# Substitutions in a minibinder against a bacterial Tlde1 domain-containing protein

Target sequence: MAWEYDQSSGVIRLNGAYMGQGYAGTGGGRDNPDMEDREDVGPILRGTYDIGTSYRHSSLGPAVMNLDPVGHNAHGRTLFRIHGNNARDDASEGCIVLPPNVRRLIAGSADRRLEVVR

Starting minibinder: MSIEELEEFILKAFVLVNPKYQGLYNIFKKYSKKRESKEFKNVKELKKFLENIKKNGLIALFVYFMSDLEEDEEEYDEEEEEDYKQLMKILEEQ

Predicted structure:
Amino acid sequence: MAWEYDQSSGVIRLNGAYMGQGYAGTGGGRDNPDMEDREDVGPILRGTYDIGTSYRHSSLGPAVMNLDPVGHNAHGRTLFRIHGNNARDDASEGCIVLPPNVRRLIAGSADRRLEVVR
Amino acid sequence: MSIEELEEFILKAFVLVNPKYQGLYNIFKKYSKKRESKEFKNVKELKKFLENIKKNGLIALFVYFMSDLEEDEEEYDEEEEEDYKQLMKILEEQ
Repeated sequence: MAWEYDQSSGVIRLNGAYMGQGYAGTGGGRDNPDMEDREDVGPILRGTYDIGTSYRHSSLGPAVMNLDPVGHNAHGRTLFRIHGNNARDDASEGCIVLPPNVRRLIAGSADRRLEVVR
Repeated sequence: MSIEELEEFILKAFVLVNPKYQGLYNIFKKYSKKRESKEFKNVKELKKFLENIKKNGLIALFVYFMSDLEEDEEEYDEEEEEDYKQLMKILEEQ
């Protein structure tokens, strides 16, 4: 088992256990699996990703982790990450936004595989 | 009794049983100062909280604690990274 992110609920789980909740996508695409193929609007596409190491990003802040597709090309959409929210609650155009402590849990985990599901 | 006071009582009990939970307690104490204290609104809410702890153990307690945390504007503390690794080792053993 691995980390699992639900496109609709924004819930992230580890081996089936609830670990937290965030969101992905913007506007009508926010948390909308039917728009996963819509670049810069829909949530990160369903599929398997490798979770990168945690780093500080100049504009996205601390505890950012790259998500690299495994066995798929994300319909050509690229540069998916897990990162933090902003004050406007509109920090995602497809990336997974999660609270800071949830990101730190993922960063400290030995499980570096993420399944994005509907 | 506040939800925070109950959480602290439970965590102290875990640390008394096994010092390996000290890291979890340290994380809780650091972030409990940044949370607004809450009371249970009714018996139904308290019952749901207790049933969740009974069913899911430490993961449920930690997740409930985390539910109110927002992005910390002050700083990312790299010293916490080891505490989170220790916590994840405990959680992944469940």

All structures and binding outcomes here come from computation, and none has been measured.

## Trial 1: L69Q and E92H

L69Q falls in a binder loop and E92H in helix 5. The starting design has no reliable pose, so neither original residue has an assignable contact. Under these substitutions, predicted affinity for the target goes down. The variant is no easier to place on the target, which leaves the loss unexplained. The starting design remains the running best.

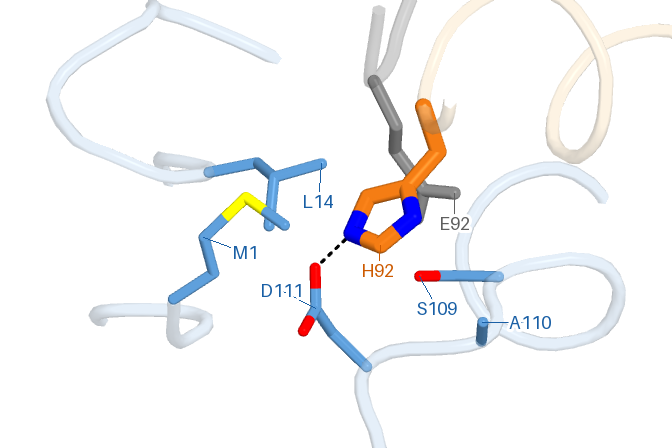
E92H near target L14, S109, A110 and D111, with the old side chain in gray, the new one in orange and target residues in blue. Only one of the repeated predictions is pictured each time, with dashes for its possible hydrogen bonds; some don't hold up in repeat predictions, and the text doesn't count them.

## Trial 2: F62N and K85I

F62N makes an aromatic position in helix 4 polar, and K85I removes a positive charge from helix 5. Again, no prior contacts can be assigned. The predicted outcome for engagement of the target is a loss. The variant also lacks a dependable pose, so no interaction can be held responsible, and neither substitution is kept.

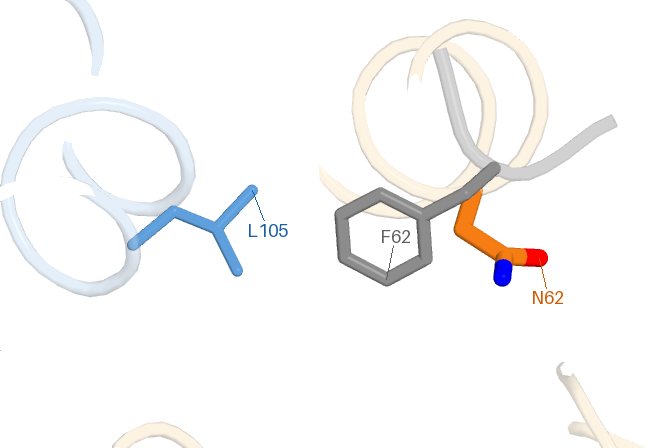
F62N near target L105.

## Trial 3: E71V

E71V replaces a charged loop residue, whose contacts are undefined, with a small hydrophobic one. Relative to the running best, the predicted binding outcome is a gain. The binder now adopts a defined pose, with V71 against P100 and N101 in a target helix. The nonpolar proline ring probably suits valine better than a carboxylate, which is costly to strip of water. E71V is carried forward.

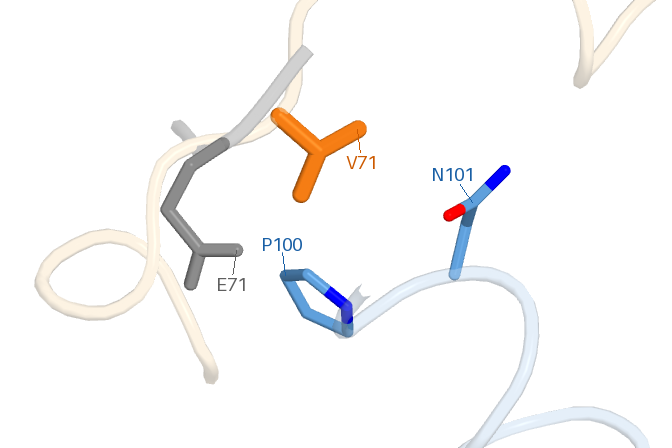
E71V beside target P100 and N101, with the two designs superimposed.

## Trial 4: Y31R

Y31R alters a helix 2 tyrosine that only grazes target R104. The variant is predicted to be an impaired binder, and its placement becomes uncertain. A second positive charge near R104 could be repulsive, or the tyrosine may support the binder's own fold. The E71V design remains the running best.

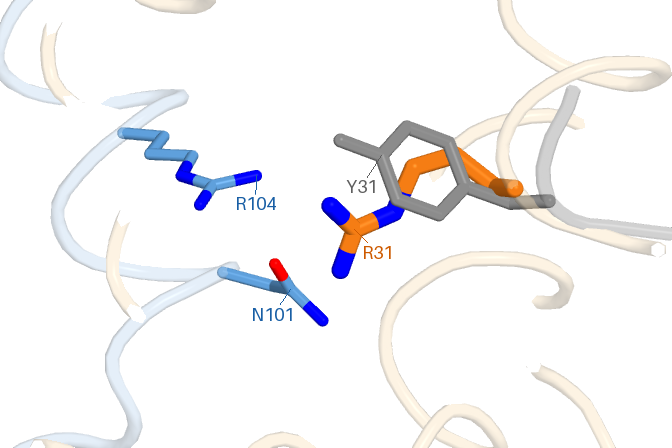
Y31R near target N101 and R104.

## Trial 5: F62L and Y84Q

F62L and Y84Q each remove an aromatic ring. Binder F62, in helix 4, rests on target L105, while Y84, in helix 5, lies against R104 and L105. With both substitutions, predicted affinity falls sharply, and no reliable pose remains. Reduced hydrophobic cover over L105 is a plausible cause, although the two effects cannot be separated. The pair is discarded.

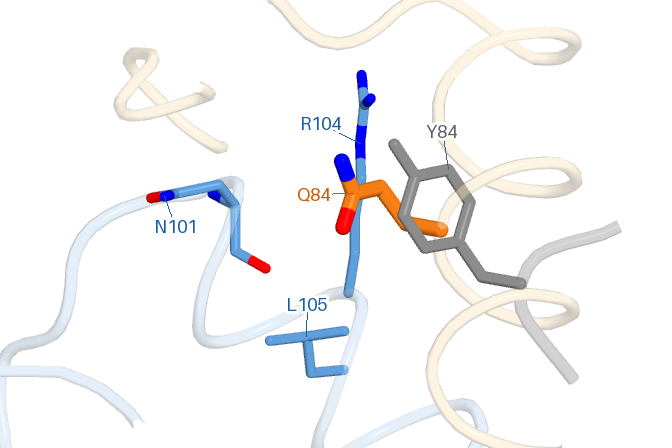
Y84Q near target N101, R104 and L105, with the two designs superimposed.

## Trial 6: I59N and V71N

I59N affects a helix 4 residue with no consistent target contact, and V71N replaces the valine against target P100 and N101. The computed result for target engagement is a loss. The variant cannot be placed with confidence. A polar amide may suit the proline less well than valine does, but I59N could also disturb the binder's helical packing. Neither is retained.

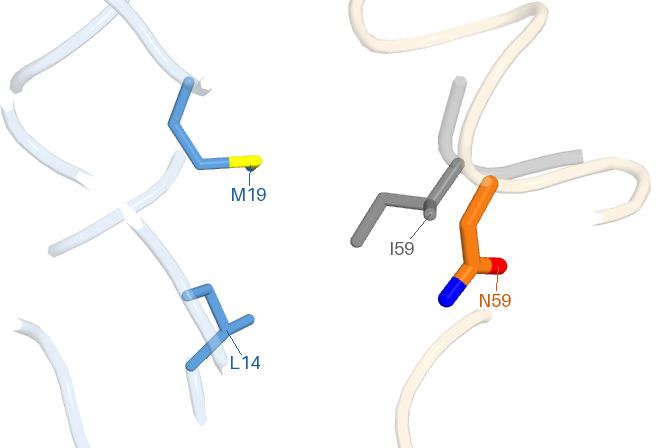
I59N near target L14 and M19, with the two designs superimposed.

## Trial 7: E73F and M88D

E73F replaces a loop glutamate that touches target G84 and P100 and forms a salt bridge with R103. M88D replaces a helix 5 methionine nestled among target W3, L105, G108 and S109. Against the running best, the predicted binding outcome is a large loss, and the pose is no longer defined. Phenylalanine cannot form the salt bridge, and aspartate would bring charge into a largely nonpolar patch. Either could be responsible, and both are dropped.

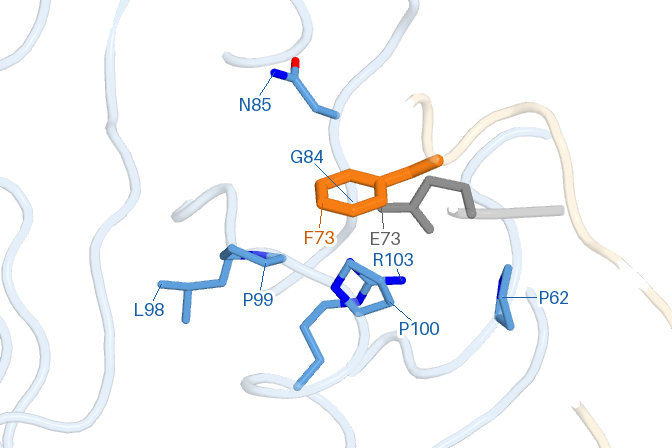
E73F near target P62, G84, P100 and R103.

## Trial 8: E78N and Y84L

E78N neutralizes a helix 5 glutamate that forms a salt bridge with target R56. Y84L, in the same helix, replaces the ring lying on target R104 and L105. The prediction for this variant is an impaired binder, with no trustworthy pose. Leucine is hydrophobic but lacks tyrosine's flat face, which may matter here, though the lost charge could also contribute. The running best is unchanged.

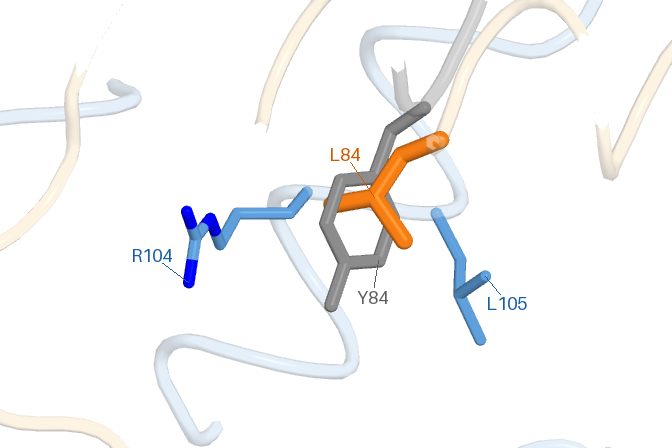
Y84L near target R104 and L105.

## Trial 9: V71Y and E78A

V71Y enlarges the loop residue that touches target P100 and N101, while E78A removes the side chain paired with target R56. Under these substitutions, predicted affinity rises sharply.

Y71 keeps both of valine's partners and also reaches R104. A78 makes no consistent contact, but binder E74 takes over the salt bridge with R56 and adds a backbone hydrogen bond to it. Elsewhere, binder F62 leaves target L105, binder Y76 leaves target P100, and binder E92 approaches the like-charged target D111. The broader reach of the tyrosine ring probably helps, although this trial does not isolate it. Both substitutions enter the running best.

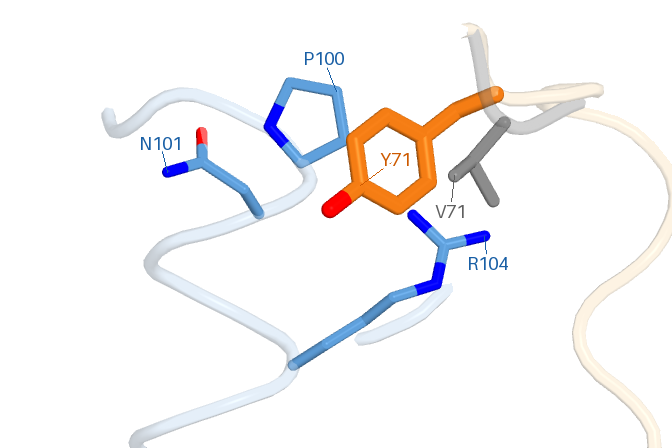
V71Y beside target P100, N101 and R104, with the two designs superimposed.

## Trial 10: G23E and V63A

G23E alters a helix 2 position with no stable target contact. V63A shortens a helix 4 side chain that sits on the target strand residues Y18 and M19. The predicted outcome for engagement is a loss.

The new alanine touches only M19, and E23 finds no partner. Binder M66 gains packing against target L105 and a backbone hydrogen bond to N101, while binder Y76 loses target A63 and R104. Poorer packing on Y18 may contribute, but G23E could share the cost. Neither is carried forward.

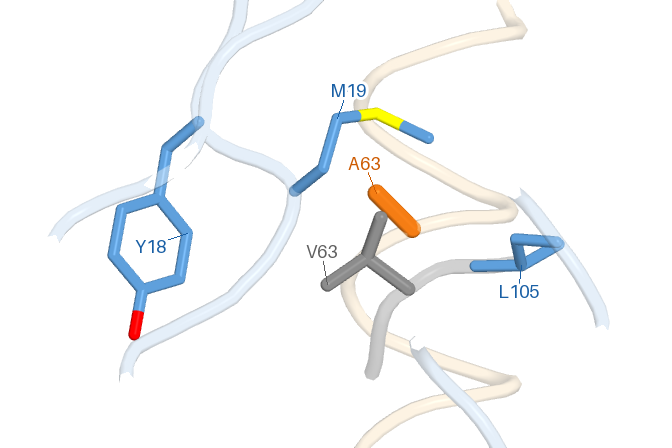
V63A near target Y18, M19 and L105.

## Trial 11: E4S and S67E

E4S changes a helix 1 residue without a regular target partner, and S67E changes a helix 4 serine that just brushes target N101. Compared with the running best, the predicted binding outcome is a large loss.

S4 gains no contact, and E67 makes only glancing contact with target Y18 and N101. Binder E74 loses its salt bridge with R56, and binder Y76 separates from target A63 and R104. The cost may lie in this loosening of the loop, though what triggers it is unclear. The pair is rejected.

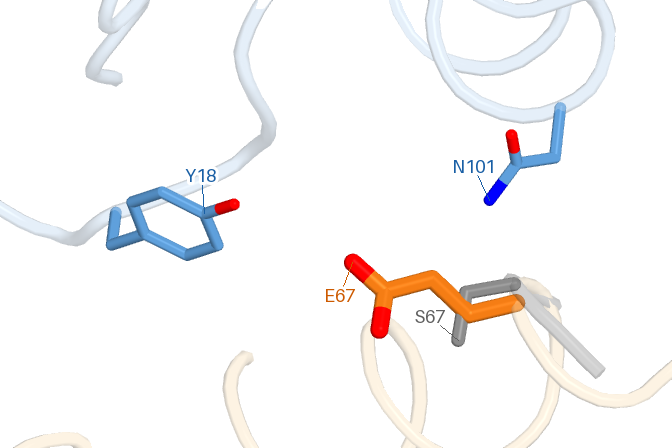
S67E near target Y18 and N101.

## Trial 12: E73S and Y84F

E73S shortens the loop residue that touches target P100 and pairs with R103. Y84F removes only the hydroxyl from the ring on target R104 and L105. The variant is predicted to be a severely impaired binder, and it has no settled pose. Loss of the R103 salt bridge is the more obvious explanation, since phenylalanine preserves the ring, but a role for the hydroxyl cannot be excluded. Both are set aside.

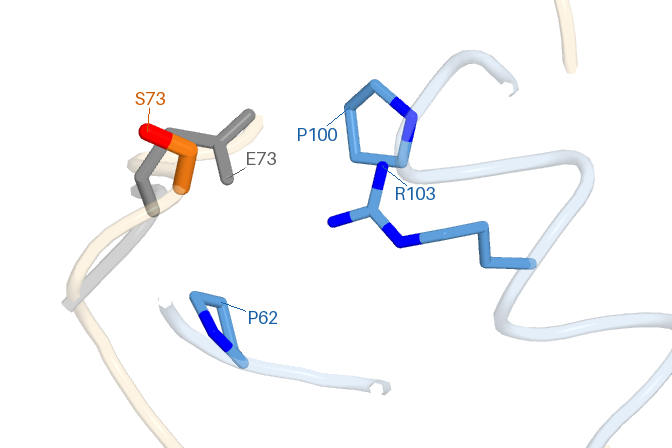
E73S near target P62, P100 and R103.

## Trial 13: V15I and F28Y

V15I adds a carbon in helix 1, and F28Y adds a hydroxyl in helix 2. Neither original residue consistently touches the target. Under these substitutions, predicted affinity goes up.

The new side chains make no lasting target contact either, and binder E74 loses its backbone hydrogen bond to R56. The contacts therefore do not explain the gain, which might arise from packing within the binder. This variant becomes the running best.

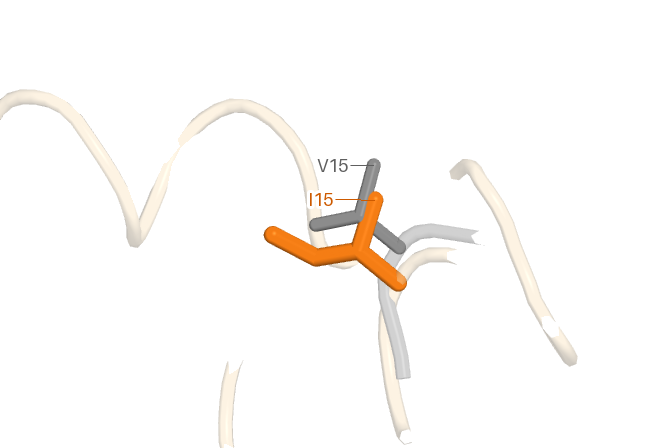
V15I, with no target residue close enough to be drawn.

## Trial 14: S67E and Y71V

S67E again replaces the serine that skims target N101, and Y71V restores valine in place of the tyrosine on P100, N101 and R104. The modelled outcome for engagement of the target is a loss.

V71 retains P100 and N101 but falls short of R104. E67 packs against target Y18 and hydrogen bonds to it. Binder Y84 and the backbone of M66 gain hydrogen bonds to target N101, while binder E92 leaves target L14. The result fits a preference for tyrosine at position 71, but S67E also appears in the weaker variant of trial 11 and may contribute. Neither substitution is kept.

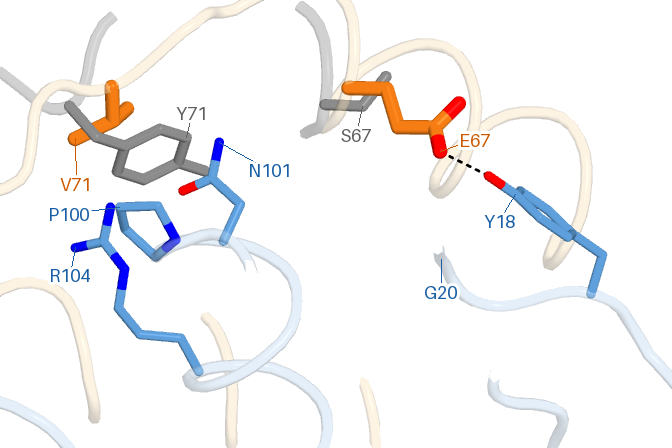
Y71V and S67E near target Y18, P100, N101 and R104.

## Trial 15: N52E

N52E adds a negative charge in helix 3, at a position with no persistent target contact. With the running best as reference, the predicted binding outcome is a large loss, and the pose becomes unreliable. No direct contact accounts for this, although an effect on the binder's fold or charge balance is possible. N52 is retained.

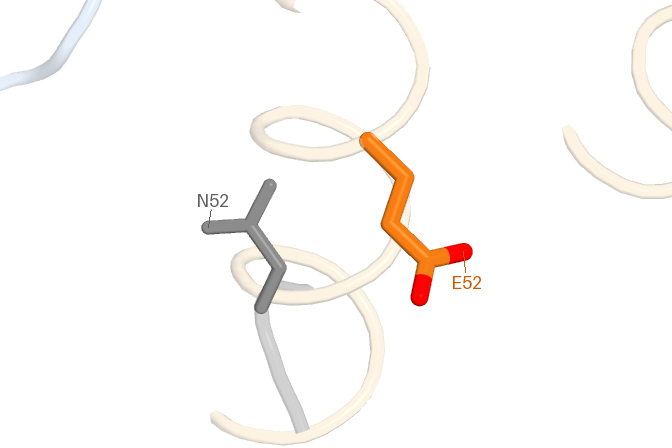
N52E, with the two designs superimposed and no target residue near enough to draw.

## Trial 16: V63A

V63A, now tested alone, trims the helix 4 valine that rests on target Y18 and M19. The variant is predicted to be an impaired binder.

As in trial 10, the alanine keeps M19 and loses Y18. Binder I59 now touches target M19, the backbones of binder M66 and E75 hydrogen bond to target N101 and R104 respectively, and binder E92 loses target L14. These additions do not compensate, which suggests that valine's bulk is needed to fill the space beside Y18. V63 stays.

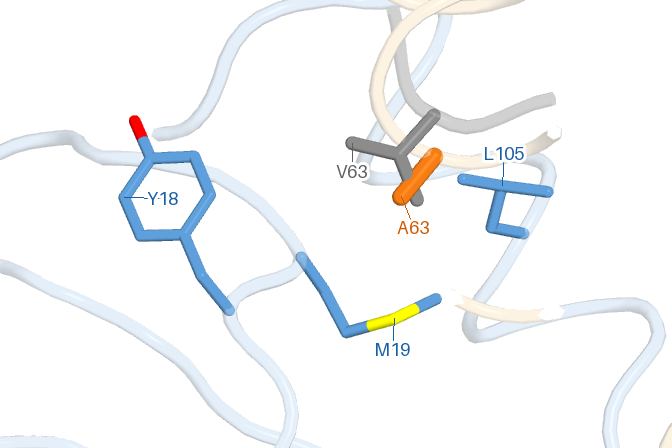
V63A beside target Y18, M19 and L105.

## Trial 17: E74S and Y76F

E74S alters a loop glutamate that has no consistent target contact in the current running best. Y76F removes the hydroxyl from a loop tyrosine lying against target P62, A63 and R104. Under this pair, predicted affinity drops steeply, and the binder can no longer be placed reliably. The hydroxyl, or the glutamate's attraction to its earlier partner R56, may matter, but the contacts do not explain so large an effect. Both are discarded.

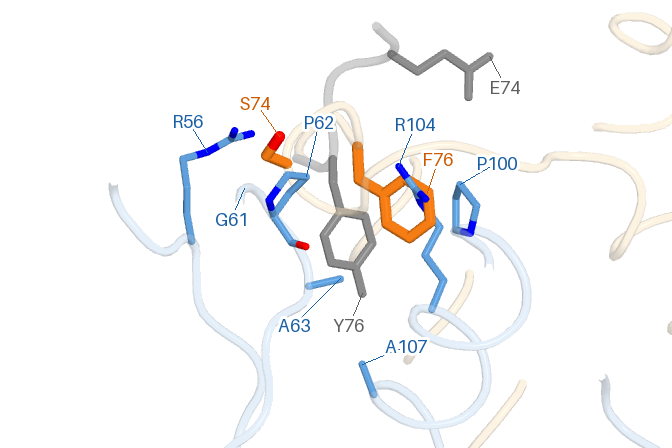
Y76F and E74S near target R56, P62, A63 and R104, with the two designs superimposed.

## Trial 18: N56M and Y84A

N56M replaces a helix 3 asparagine in marginal contact with target A17, and Y84A removes the ring that covers target R104 and L105. The predicted outcome for engagement is a large loss.

The binder shifts to a different pose, where M56 lies against target W3 and A84 only brushes R104. Losing the aromatic anchor plausibly permits the shift, though the new methionine may also encourage it. The running best is unchanged.

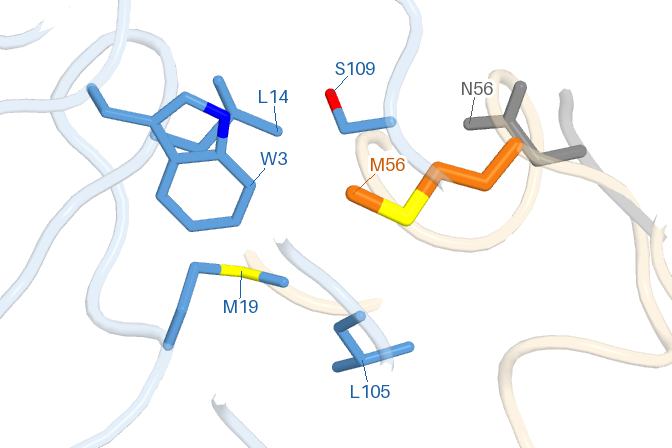
N56M near target W3, L14, M19 and L105, with the two designs superimposed.

## The best design and what the target favors

The best design overall is that of trial 13, which differs from the start by V15I, F28Y, E71Y and E78A. It has a confidently modelled interface and is predicted to bind far better than the starting design.

Final sequence: MSIEELEEFILKAFILVNPKYQGLYNIYKKYSKKRESKEFKNVKELKKFLENIKKNGLIALFVYFMSDLEYDEEEYDAEEEEDYKQLMKILEEQ

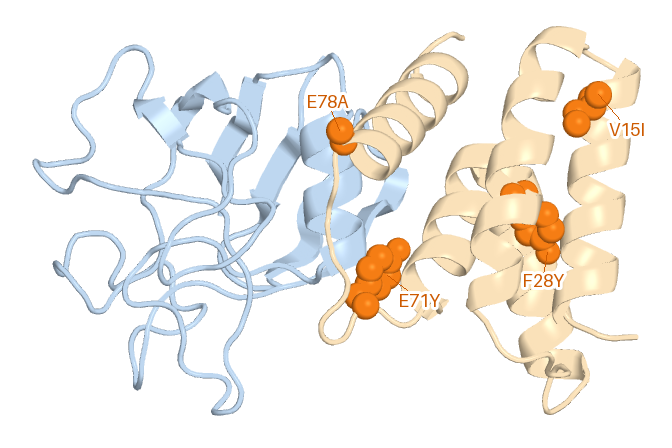
The whole final complex, with the target in pale blue, the binder in pale orange and side chains that differ from the start as orange spheres.

The predictions favor a binder that surrounds target R104 and the adjoining helix surface with aromatic side chains. Binder Y71 covers P100, N101 and R104, Y76 spans P62, A63 and R104, and Y84 lies on R104 and L105. At position 71, valine outperforms glutamate, and tyrosine appears better still. Every variant lacking Y76 or Y84 fares worse, although each also carries a second substitution.

Beside this cluster, the models favor hydrophobic bulk, with binder V63 on target Y18 and M19, and binder M88 among target W3, L105, G108 and S109. Acidic side chains complement the target's arginines: binder E80 pairs with R104, and E73 pairs with R103 in the designs that precede the trial 13 changes, whereas the E78 bridge to R56 appears dispensable. Further along helix 5, binder K85 packs against target G108, and binder E92 touches target L14 and hydrogen bonds to S109 and the backbone of A110.

The predictions disfavor alanine at binder position 63, arginine at 31 and glutamate at 52. Paired substitutions also caution against aspartate at 88, glutamate at 67 and removal of the charge at 73. Extra hydrogen bonds do not appear to make up for lost packing, and positions without target contacts cannot be assumed free to vary.